A glutamate in a loop of the target, an RNase H family protein from Solanum, drew both chains of an antibody Fv toward it. Beside it lay a leucine and a tyrosine, while a helical surface bearing a histidine, a glutamine and a tryptophan completed the site. All structures and outcomes described here were computed from predictions of the interface, not measured.

Target: MEVMKNFTESQDKRIGSSIEKMGDRDRSDVRGQVYSILESPVFELYTTEQRIKAAMILCKDDKKMELFLRMGEHDRQTMMWMAVHDKL

Starting Fv: VH: QVQLVQSGGEVKKPGASVKVSCKASGYSIKDLLLSWVRQAPGQGLEWMGWILQEVRKTKYAQKVQGRVSMTIDTHTSTANMELRSLRSDDTAVYYCAKLKPESEIHRGLLSIDVWGQGTTVTVSS VL: DVVMTQSPLSLPVTLGQPASISCRSSQSLDYGDVYTALSWFQQRPGQSPRRLIYKASNRASGVPDRFSGSGSGTDFTLKISRVEAEDVGVYYCMQGLRYPFTFGGGTKVEIK

Structure prediction before any mutation:
């Protein structure tokens, strides 16, 4: 793709496509939010190794991150358990 | 099958410190969510906190925060609870106890499934 | 703190008759749609406590079936269907959901 088309397409994304596409900075922010939740008190009985394993599994898949962020605390515990036990 | 056996009773003066020991058998103490609970004479039970060596965390009840230290010695399979700056209202039977999450998934539900025999600590002038 | 209120404080009972102990929490102890963070303990004279019931209604291993627990939300009951001499002691409820974990004030069961 030509550089000029990519630049113009980036301007159009601000109007029409900002809904559809997650940029690199937004993805980094989302991964930060995921890890922050994994450090919350509800997960205090997990080891650091388990918390990192879950973070890596969740953060490599945008759909998993999005679901995890939308979940309530109760369902997040199920998803954390599934990640730690290789069920995702 | 976890068994918790505690150290003997102690008499202390106000301002001193006490260390109560709890030896665990039948389970690896580093994986044991170990709690301390006390019972003043003729009174009910008061939770003091827990320690889990596997995650290197402690949690203390606010009433004893700053005066209590909980540690685990994995080589001797022994937990220690130290209470500093003792007052007469610290006179109680001190229990070590195993906390248990009643769900592997939802670990916020905790119960006590095993109790030590108790250690009487008397604080008097 | 979650306040746990037991009643009665003293419960004289006749051997072979039923006994019922109430525990009320100042906040709901339900956790999701399946679990309730309420336990019952028995402390016989001169002994450490032992667990009778967890998750409001589950009997612990080795506990006779004359003991049963019920309730959800904020209202809980421990029942002994036929009181035996060995049931003398103080009974405590405990919530294990919110820090600090808290106990009821106890119910002393005595034989008339």
């Amino acid at each position: 793709m030509e550089v000029m088309k990519n630049f113009t397409e980036s301007q159009d994304k601000r109007i029409g496509s900002s809904i559809e596409k997650m940029g690199d900075r937004d993805r980094s922010d989302v991964r930060g939010q995921v890890y922050s939740i994994l450090e919350s008190p509800v997960f205090e009985l997990y080891t650091t190794e388990q918390r990192i394993k879950a973070a890596m599994i969740l953060c490599k898949d945008d759909k998993k991150m999005e679901l995890f962020l939308r979940m309530g605390e109760h369902d997040r515990q199920t998803m954390m358990w599934m990640a730690v036990h290789d069920k995702l | 099958q976890v068994q918790l056996v505690q150290s003997g009773g102690e008499v202390k003066k106000p301002g001193a410190s006490v260390k109560v020991s709890c030896k665990a058998s039948g389970y690896s103490i580093k994986d044991l969510l170990l709690s301390w609970v006390r019972q003043a004479p003729g009174q009910g039970l008061e939770w003091m906190g827990w320690i889990l060596q596997e995650v290197r965390k402690t949690k203390y009840a606010q009433k004893v925060q700053g005066r209590v230290s909980m540690t685990i010695d994995t080589h001797t399979s022994t937990a220690n609870m130290e209470l500093r700056s003792l007052r007469s209202d610290d006179t109680a039977v001190y229990y070590c106890a195993k906390l248990k999450p009643e769900s592997e998934i939802h670990r916020g539900l905790l119960s006590i499934d095993v109790w030590g025999q108790g250690t009487t600590v008397t604080v008097s002038s | 703190d979650v306040v746990m209120t037991q009643s009665p404080l003293s419960l004289p009972v006749t051997l072979g008759q039923p006994a019922s102990i109430s525990c009320r929490s100042s906040q709901s102890l339900d956790y999701g749609d399946v679990y309730t963070a309420l336990s019952w303990f028995q402390q016989r004279p001169g002994q450490s406590p032992r667990r009778l019931i967890y998750k409001a209604s589950n009997r612990a291993s080795g506990v006779p079936d004359r003991f049963s627990g019920s309730g959800s939300g904020t209202d809980f009951t421990l029942k002994i269907s036929r009181v035996e001499a060995e049931d003398v002691g103080v009974y405590y409820c405990m919530q294990g959901l919110r820090y600090p974990f808290t106990f009821g004030g106890g119910t002393k069961v005595e034989i008339k």

Numbering is sequential along each chain. H: and L: mark the binder's heavy and light chains, and unprefixed residues belong to the target. At the outset, CDR-H2 lay along E44, L45 and T47, with H:K59 forming a salt bridge to E44 and L:Y99 adding a hydrogen bond. CDR-H3 reached from L45 and Y46 to H74, Q77, T78 and W81, and L:Y31 met H74 and Q77. Each step was compared with the parent, the best design up to that point.

## Step 1: H:55, H:107 and L:31

H:V55Y/H:R107K/L:Y31G gave a much lower predicted affinity. No reliable complex emerged, so only the old contacts offered clues. H:V55 had rested against T47, H:R107 had hydrogen-bonded to the L45 backbone, and L:Y31 had touched H74 and bonded to Q77. Glycine could replace neither the ring nor its hydroxyl, and tyrosine may have been too bulky beside T47.

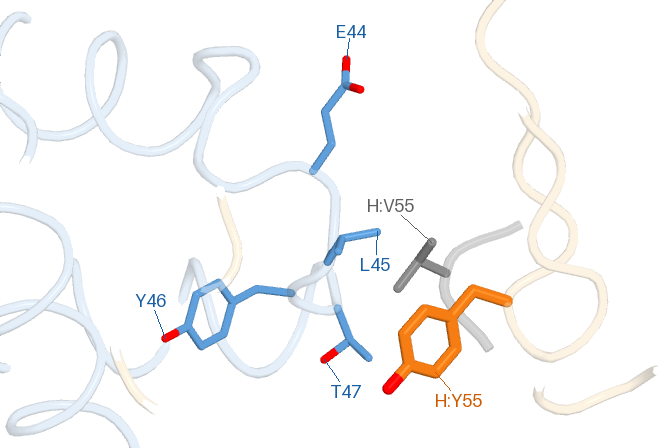
H:V55Y is shown near E44, L45, Y46 and T47, with the old side chain gray, the new one orange and target residues blue. Dashes in these pictures mark polar contacts in a single prediction; some don't hold up in repeat predictions, and the text doesn't count them.

## Step 2: H:55, H:108 and L:101

H:V55T/H:G108S/L:F101L was a poorer predicted binder. H:T55 only grazed Y46 and T47, where valine had sat firmly against T47, perhaps because a hydroxyl had replaced a methyl group. H:S108 brushed Q77 as glycine had, and L:101 made no lasting contact in either form. Elsewhere, H:K57 and L:Y99 loosened their hold on E44, which new contacts with L45 and Q77 apparently did not offset.

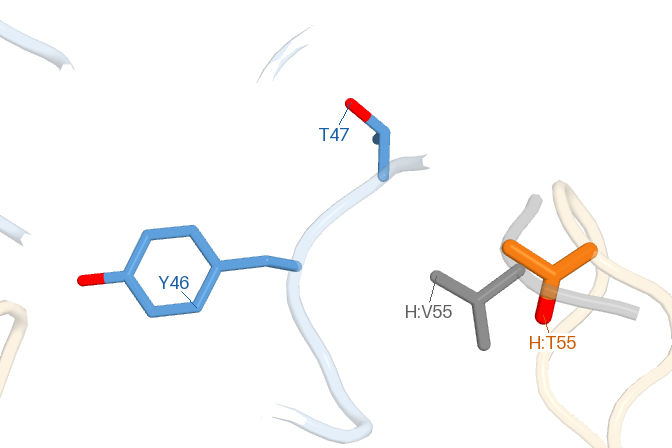
H:V55T is shown near Y46 and T47, with the old binder superimposed on the new pose.

## Step 3: H:54, H:106 and H:108

With H:E54K/H:H106F/H:G108R, predicted affinity was higher, and the variant became the parent. Within CDR-H3, H:F106 gave up histidine's hydrogen bond to H74 but still lay against H74 and Q77. H:R108 reached V42 and formed a salt bridge with E73, where glycine had offered no side chain. H:K54 merely skimmed T47. In addition, H:L52 met L45 and L:Y31 bonded to E73, while H:R107 lost its backbone hydrogen bond. Added positive charge plausibly suited this glutamate-bearing site, although no substitution was tested alone.

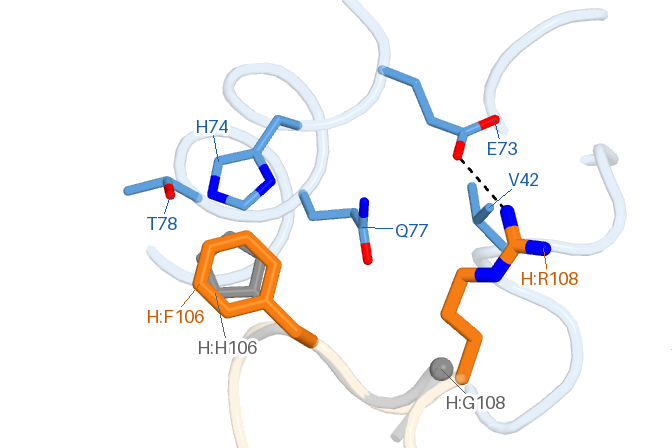
H:H106F and H:G108R are shown with V42, E73, H74, Q77 and T78.

## Step 4: H:108, L:31 and L:99

H:R108K/L:Y31R/L:Y99K was predicted to bind far more weakly, and could not be placed with confidence. Lysine kept the charge at H:108, but both light-chain tyrosines were gone: L:Y31 had bonded to E73 and Q77, and L:Y99 to E44. Flexible cations were probably poor replacements for rigid rings, even near acidic partners.

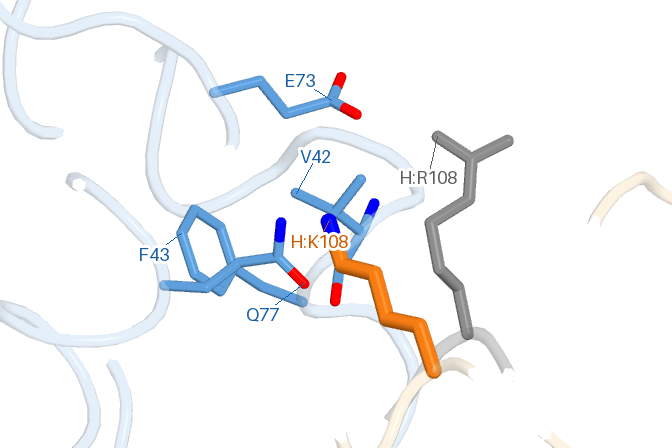
H:R108K is shown near V42, F43, E73 and Q77, with the variant laid onto the parent's pose.

## Step 5: H:57, H:106 and H:107

After H:K57W/H:F106Y/H:R107Y, predicted affinity was far lower, and the binding geometry was uncertain. The replaced residues had touched E44 (H:K57), H74 and Q77 (H:F106), and L45 and Y46 (H:R107). Larger or more rigid side chains at all these positions may have crowded the interface.

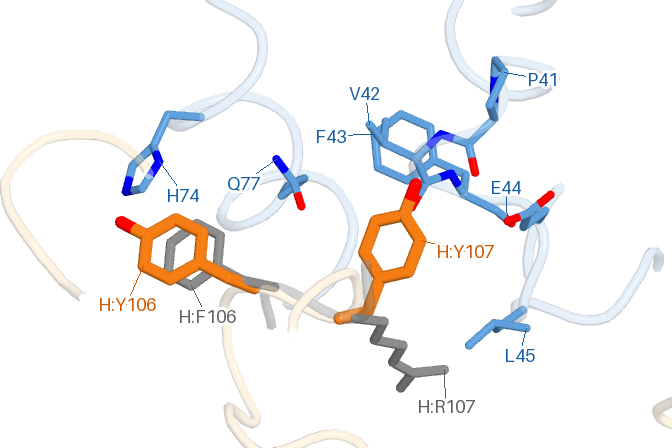
H:R107Y and H:F106Y are shown near the P41–L45 loop, H74 and Q77, with the variant laid onto the parent's pose.

## Step 6: H:55, H:107 and L:32

H:V55I/H:R107L/L:G32S left predicted affinity about the same, and the parent was retained. H:L107 covered L45 and Y46 as arginine had, suggesting that hydrocarbon contact mattered more there than charge. H:I55 kept L45 and T47 but not Y46, and L:32 still only brushed H74. H:R108 exchanged E73 for E44 and reached P41, while H:L52 and H:K57 slipped from L45 and E44, respectively.

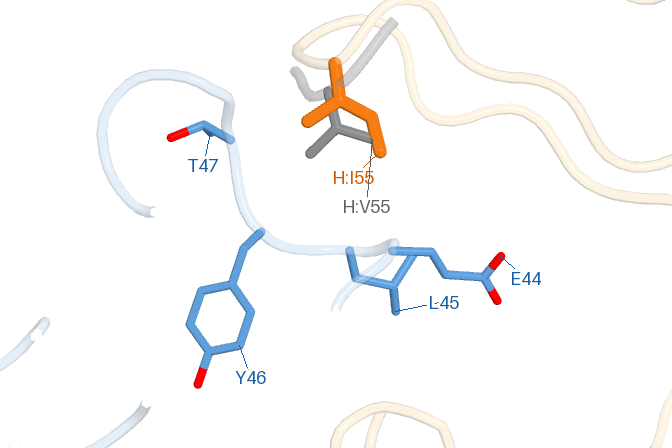
H:V55I is shown beside E44, L45, Y46 and T47.

## Step 7: H:105, H:106 and H:107

H:I105L/H:F106P/H:R107N made a much poorer predicted binder. H:L105 kept T78 and W81 but lost Q77. H:P106 touched Y46 in place of H74 and Q77, and the short, polar H:N107 scarcely reached L45. The H:R108 salt bridge to E73 also disappeared. Proline may have reshaped CDR-H3, loosening its fit to both loop and helix.

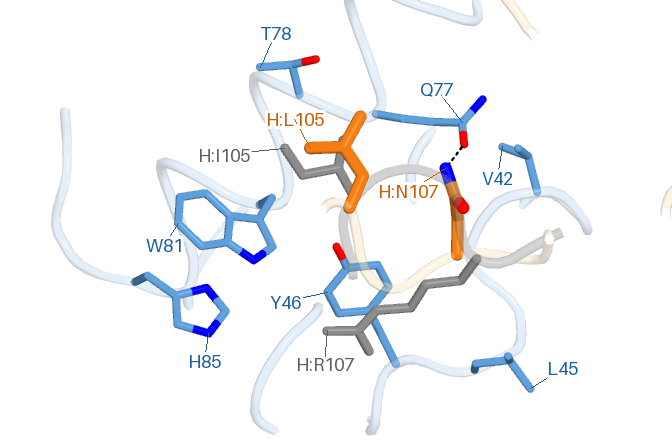
H:R107N and H:I105L are shown with V42, L45, Y46, Q77, T78, W81 and H85.

## Step 8: H:106, H:107 and L:99

For H:F106W/H:R107S/L:Y99N, predicted binding was much weaker. Despite its larger ring, H:W106 retained only Q77 and lost H74. H:S107 kept L45 but not Y46, and L:N99 no longer hydrogen-bonded to E44, both probably for lack of reach. H:I105 also came away from Q77.

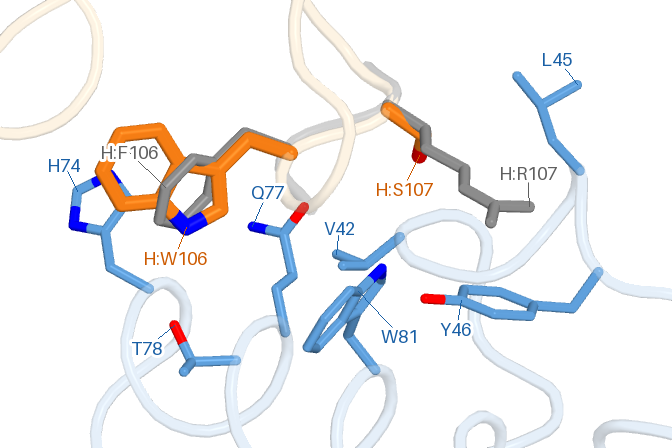
H:R107S and H:F106W are shown with V42, L45, Y46, H74, Q77, T78 and W81.

## Step 9: H:107, L:34 and L:37

H:R107L/L:V34G/L:A37I was predicted to bind more tightly and was carried forward as the parent. Leucine preserved arginine's contacts with the nonpolar surfaces of L45 and Y46, and H:R108 again moved its salt bridge from E73 to E44. Neither light-chain position touched the target steadily, before or after. However, L:D33 gained a hydrogen bond to H74, while L:Y31 lost its bond to E73 and its close fit against Q77. Since H:R107L had brought no net gain in step 6, the light-chain substitutions may have helped indirectly, by repositioning CDR-L1.

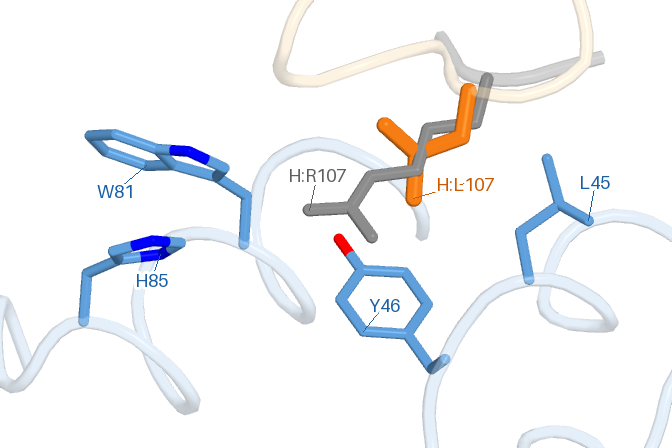
H:R107L is shown with L45, Y46, W81 and H85.

## Step 10: H:50, H:110 and L:99

H:W50F/H:L110D/L:Y99F had a far lower predicted affinity, with no dependable model of the complex. H:W50 had covered E44 and L45, and phenylalanine offered less surface. L:F99 lacked the hydroxyl that had bonded to E44. H:L110 had made no stable target contact, although an aspartate there could have disturbed CDR-H3.

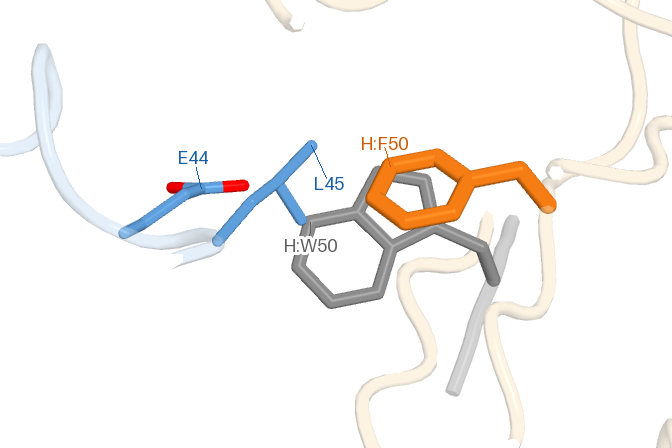
H:W50F is shown next to E44 and L45.

## Step 11: H:57, H:104 and H:105

The variant H:K57D/H:E104T/H:I105M was a far poorer predicted binder, and its placement was unresolved. H:E104 had leaned on W81, and H:I105 on Q77, T78 and W81, so both of the tryptophan's partners changed together. Aspartate removed the like-charge pairing of H:K57 with R51, but may have introduced repulsion from E44.

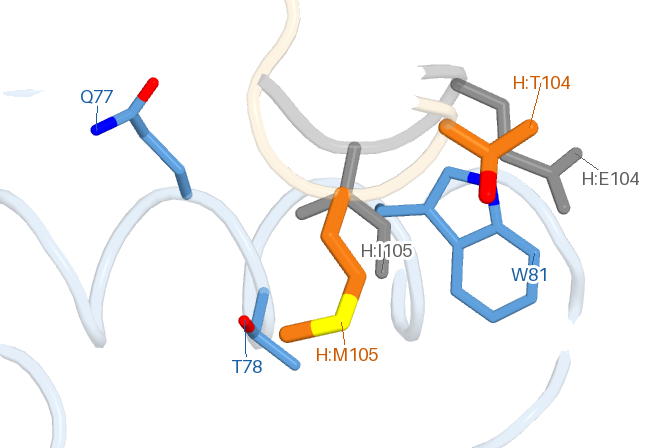
H:I105M and H:E104T are shown near Q77, T78 and W81, with the variant laid onto the parent's pose.

## Step 12: H:55, H:108 and L:33

With H:V55A/H:R108S/L:D33Y, predicted affinity was essentially unchanged, and the parent stood. H:A55 only skimmed the loop where valine had pressed on L45 and T47. H:S108 lost both V42 and the salt bridge to E44, while L:Y33 traded aspartate's hydrogen bond for ring contact with H74. Either the tyrosine compensated, or the lost contacts had contributed little. In either case, H:R108 appeared dispensable in this combination.

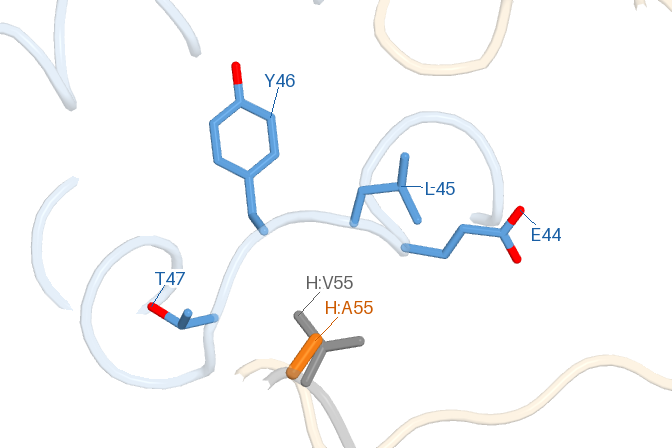
H:V55A is shown beside E44, L45, Y46 and T47.

## Step 13: H:105, H:107 and L:31

H:I105Q/H:L107F/L:Y31F was predicted to bind much more weakly. H:Q105 gained a hydrogen bond to T78 and stayed against W81, but lost Q77. L:F31 kept H74 yet, lacking a hydroxyl, could not bond to Q77. H:F107 still met L45 and Y46, although the neighbouring H:R108 lost its salt bridge. Releasing Q77 from both chains may have cost more than the new bond returned.

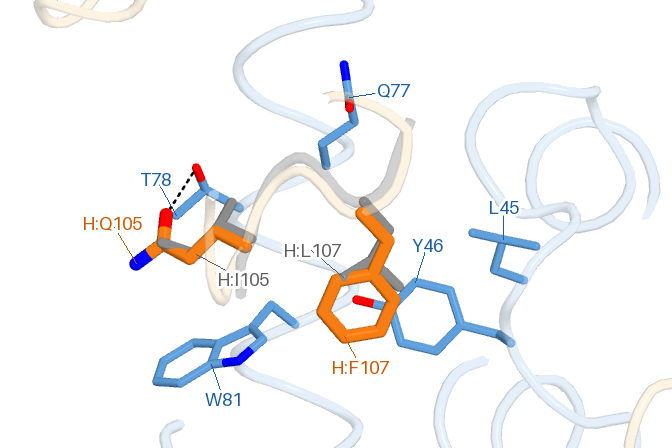
H:I105Q and H:L107F are shown with L45, Y46, Q77, T78 and W81.

## Step 14: H:52, H:57 and H:106

Following H:L52F/H:K57R/H:F106I, predicted affinity was much lower. H:F52 retained L45, and H:R57 reached E44 while remaining near the like-charged R51. H:I106 kept Q77 but lost H74, and H:I105 drew away from Q77. A looser fit to the helix was one possible cause. Yet H:E104 gained a backbone hydrogen bond to W81, H:L110 met L45 and H:R108 switched back to E73, so the contacts did not readily explain the size of the loss.

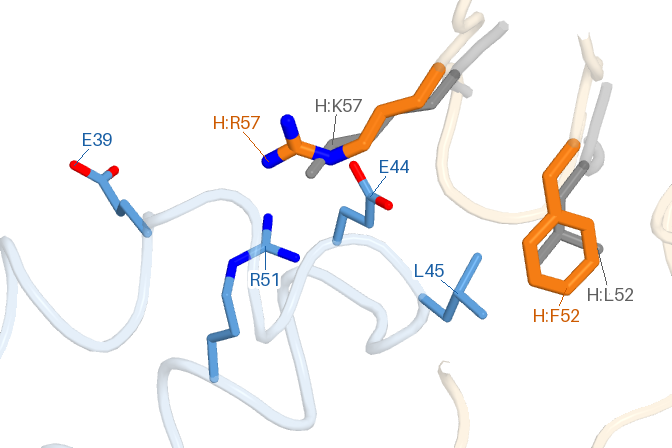
H:K57R and H:L52F are shown with E39, E44, L45 and R51.

## Step 15: H:33, H:59 and H:105

H:L33Y/H:K59W/H:I105T proved a much poorer predicted binder, without a trustworthy binding mode. Tryptophan could not reproduce the salt bridge from H:K59 to E44, and tyrosine may have crowded L45, which H:L33 had touched. Threonine kept isoleucine's branching but offered less hydrocarbon to Q77, T78 and W81.

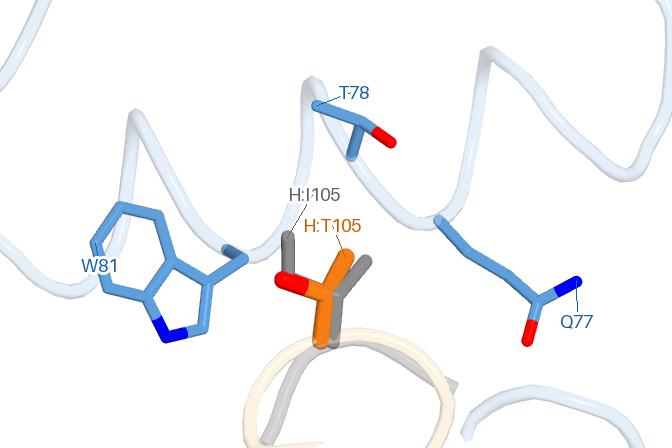
H:I105T is shown near Q77, T78 and W81.

## The resulting design and the site's preferences

The best design came from step 9 and carried H:E54K/H:H106F/H:R107L/H:G108R/L:V34G/L:A37I. Its predicted affinity was much higher than that of the starting Fv, and its interface was modelled with confidence.

Final Fv: VH: QVQLVQSGGEVKKPGASVKVSCKASGYSIKDLLLSWVRQAPGQGLEWMGWILQKVRKTKYAQKVQGRVSMTIDTHTSTANMELRSLRSDDTAVYYCAKLKPESEIFLRLLSIDVWGQGTTVTVSS VL: DVVMTQSPLSLPVTLGQPASISCRSSQSLDYGDGYTILSWFQQRPGQSPRRLIYKASNRASGVPDRFSGSGSGTDFTLKISRVEAEDVGVYYCMQGLRYPFTFGGGTKVEIK

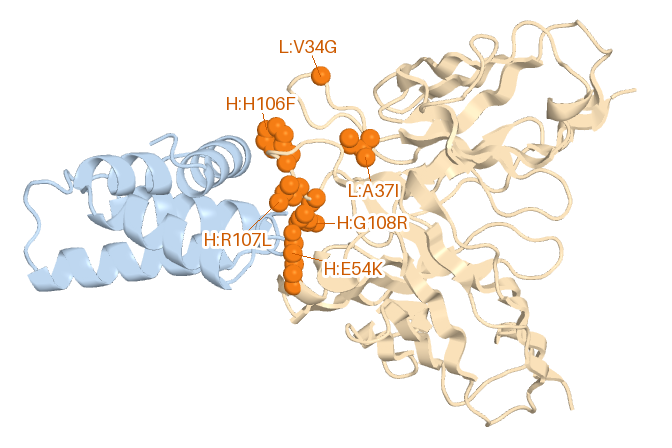
The final complex is shown with the target pale blue, the binder pale orange and side chains that differ from the start as orange spheres.

Because substitutions always came in groups, preferences at single positions remained inferences. On the target's loop, the predictions favored a nonpolar surround for L45, supplied by H:L33, H:W50, H:L52, H:V55 and H:L107, the last also covering Y46. They favored meeting E44 with a cation at H:59 and a tyrosine hydroxyl at L:99. On the helix, they favored isoleucine at H:105 against Q77, T78 and W81, phenylalanine at H:106 across H74 and Q77, and tyrosine at L:31 bonding to Q77. H:108 and L:33 appeared more tolerant, as did H:55 among aliphatic residues.

The predictions argued against short polar or aromatic side chains at H:107, and against replacing H:I105, H:F106, L:Y31 or L:Y99, even with close relatives. Every variant that did so was predicted to bind far more weakly.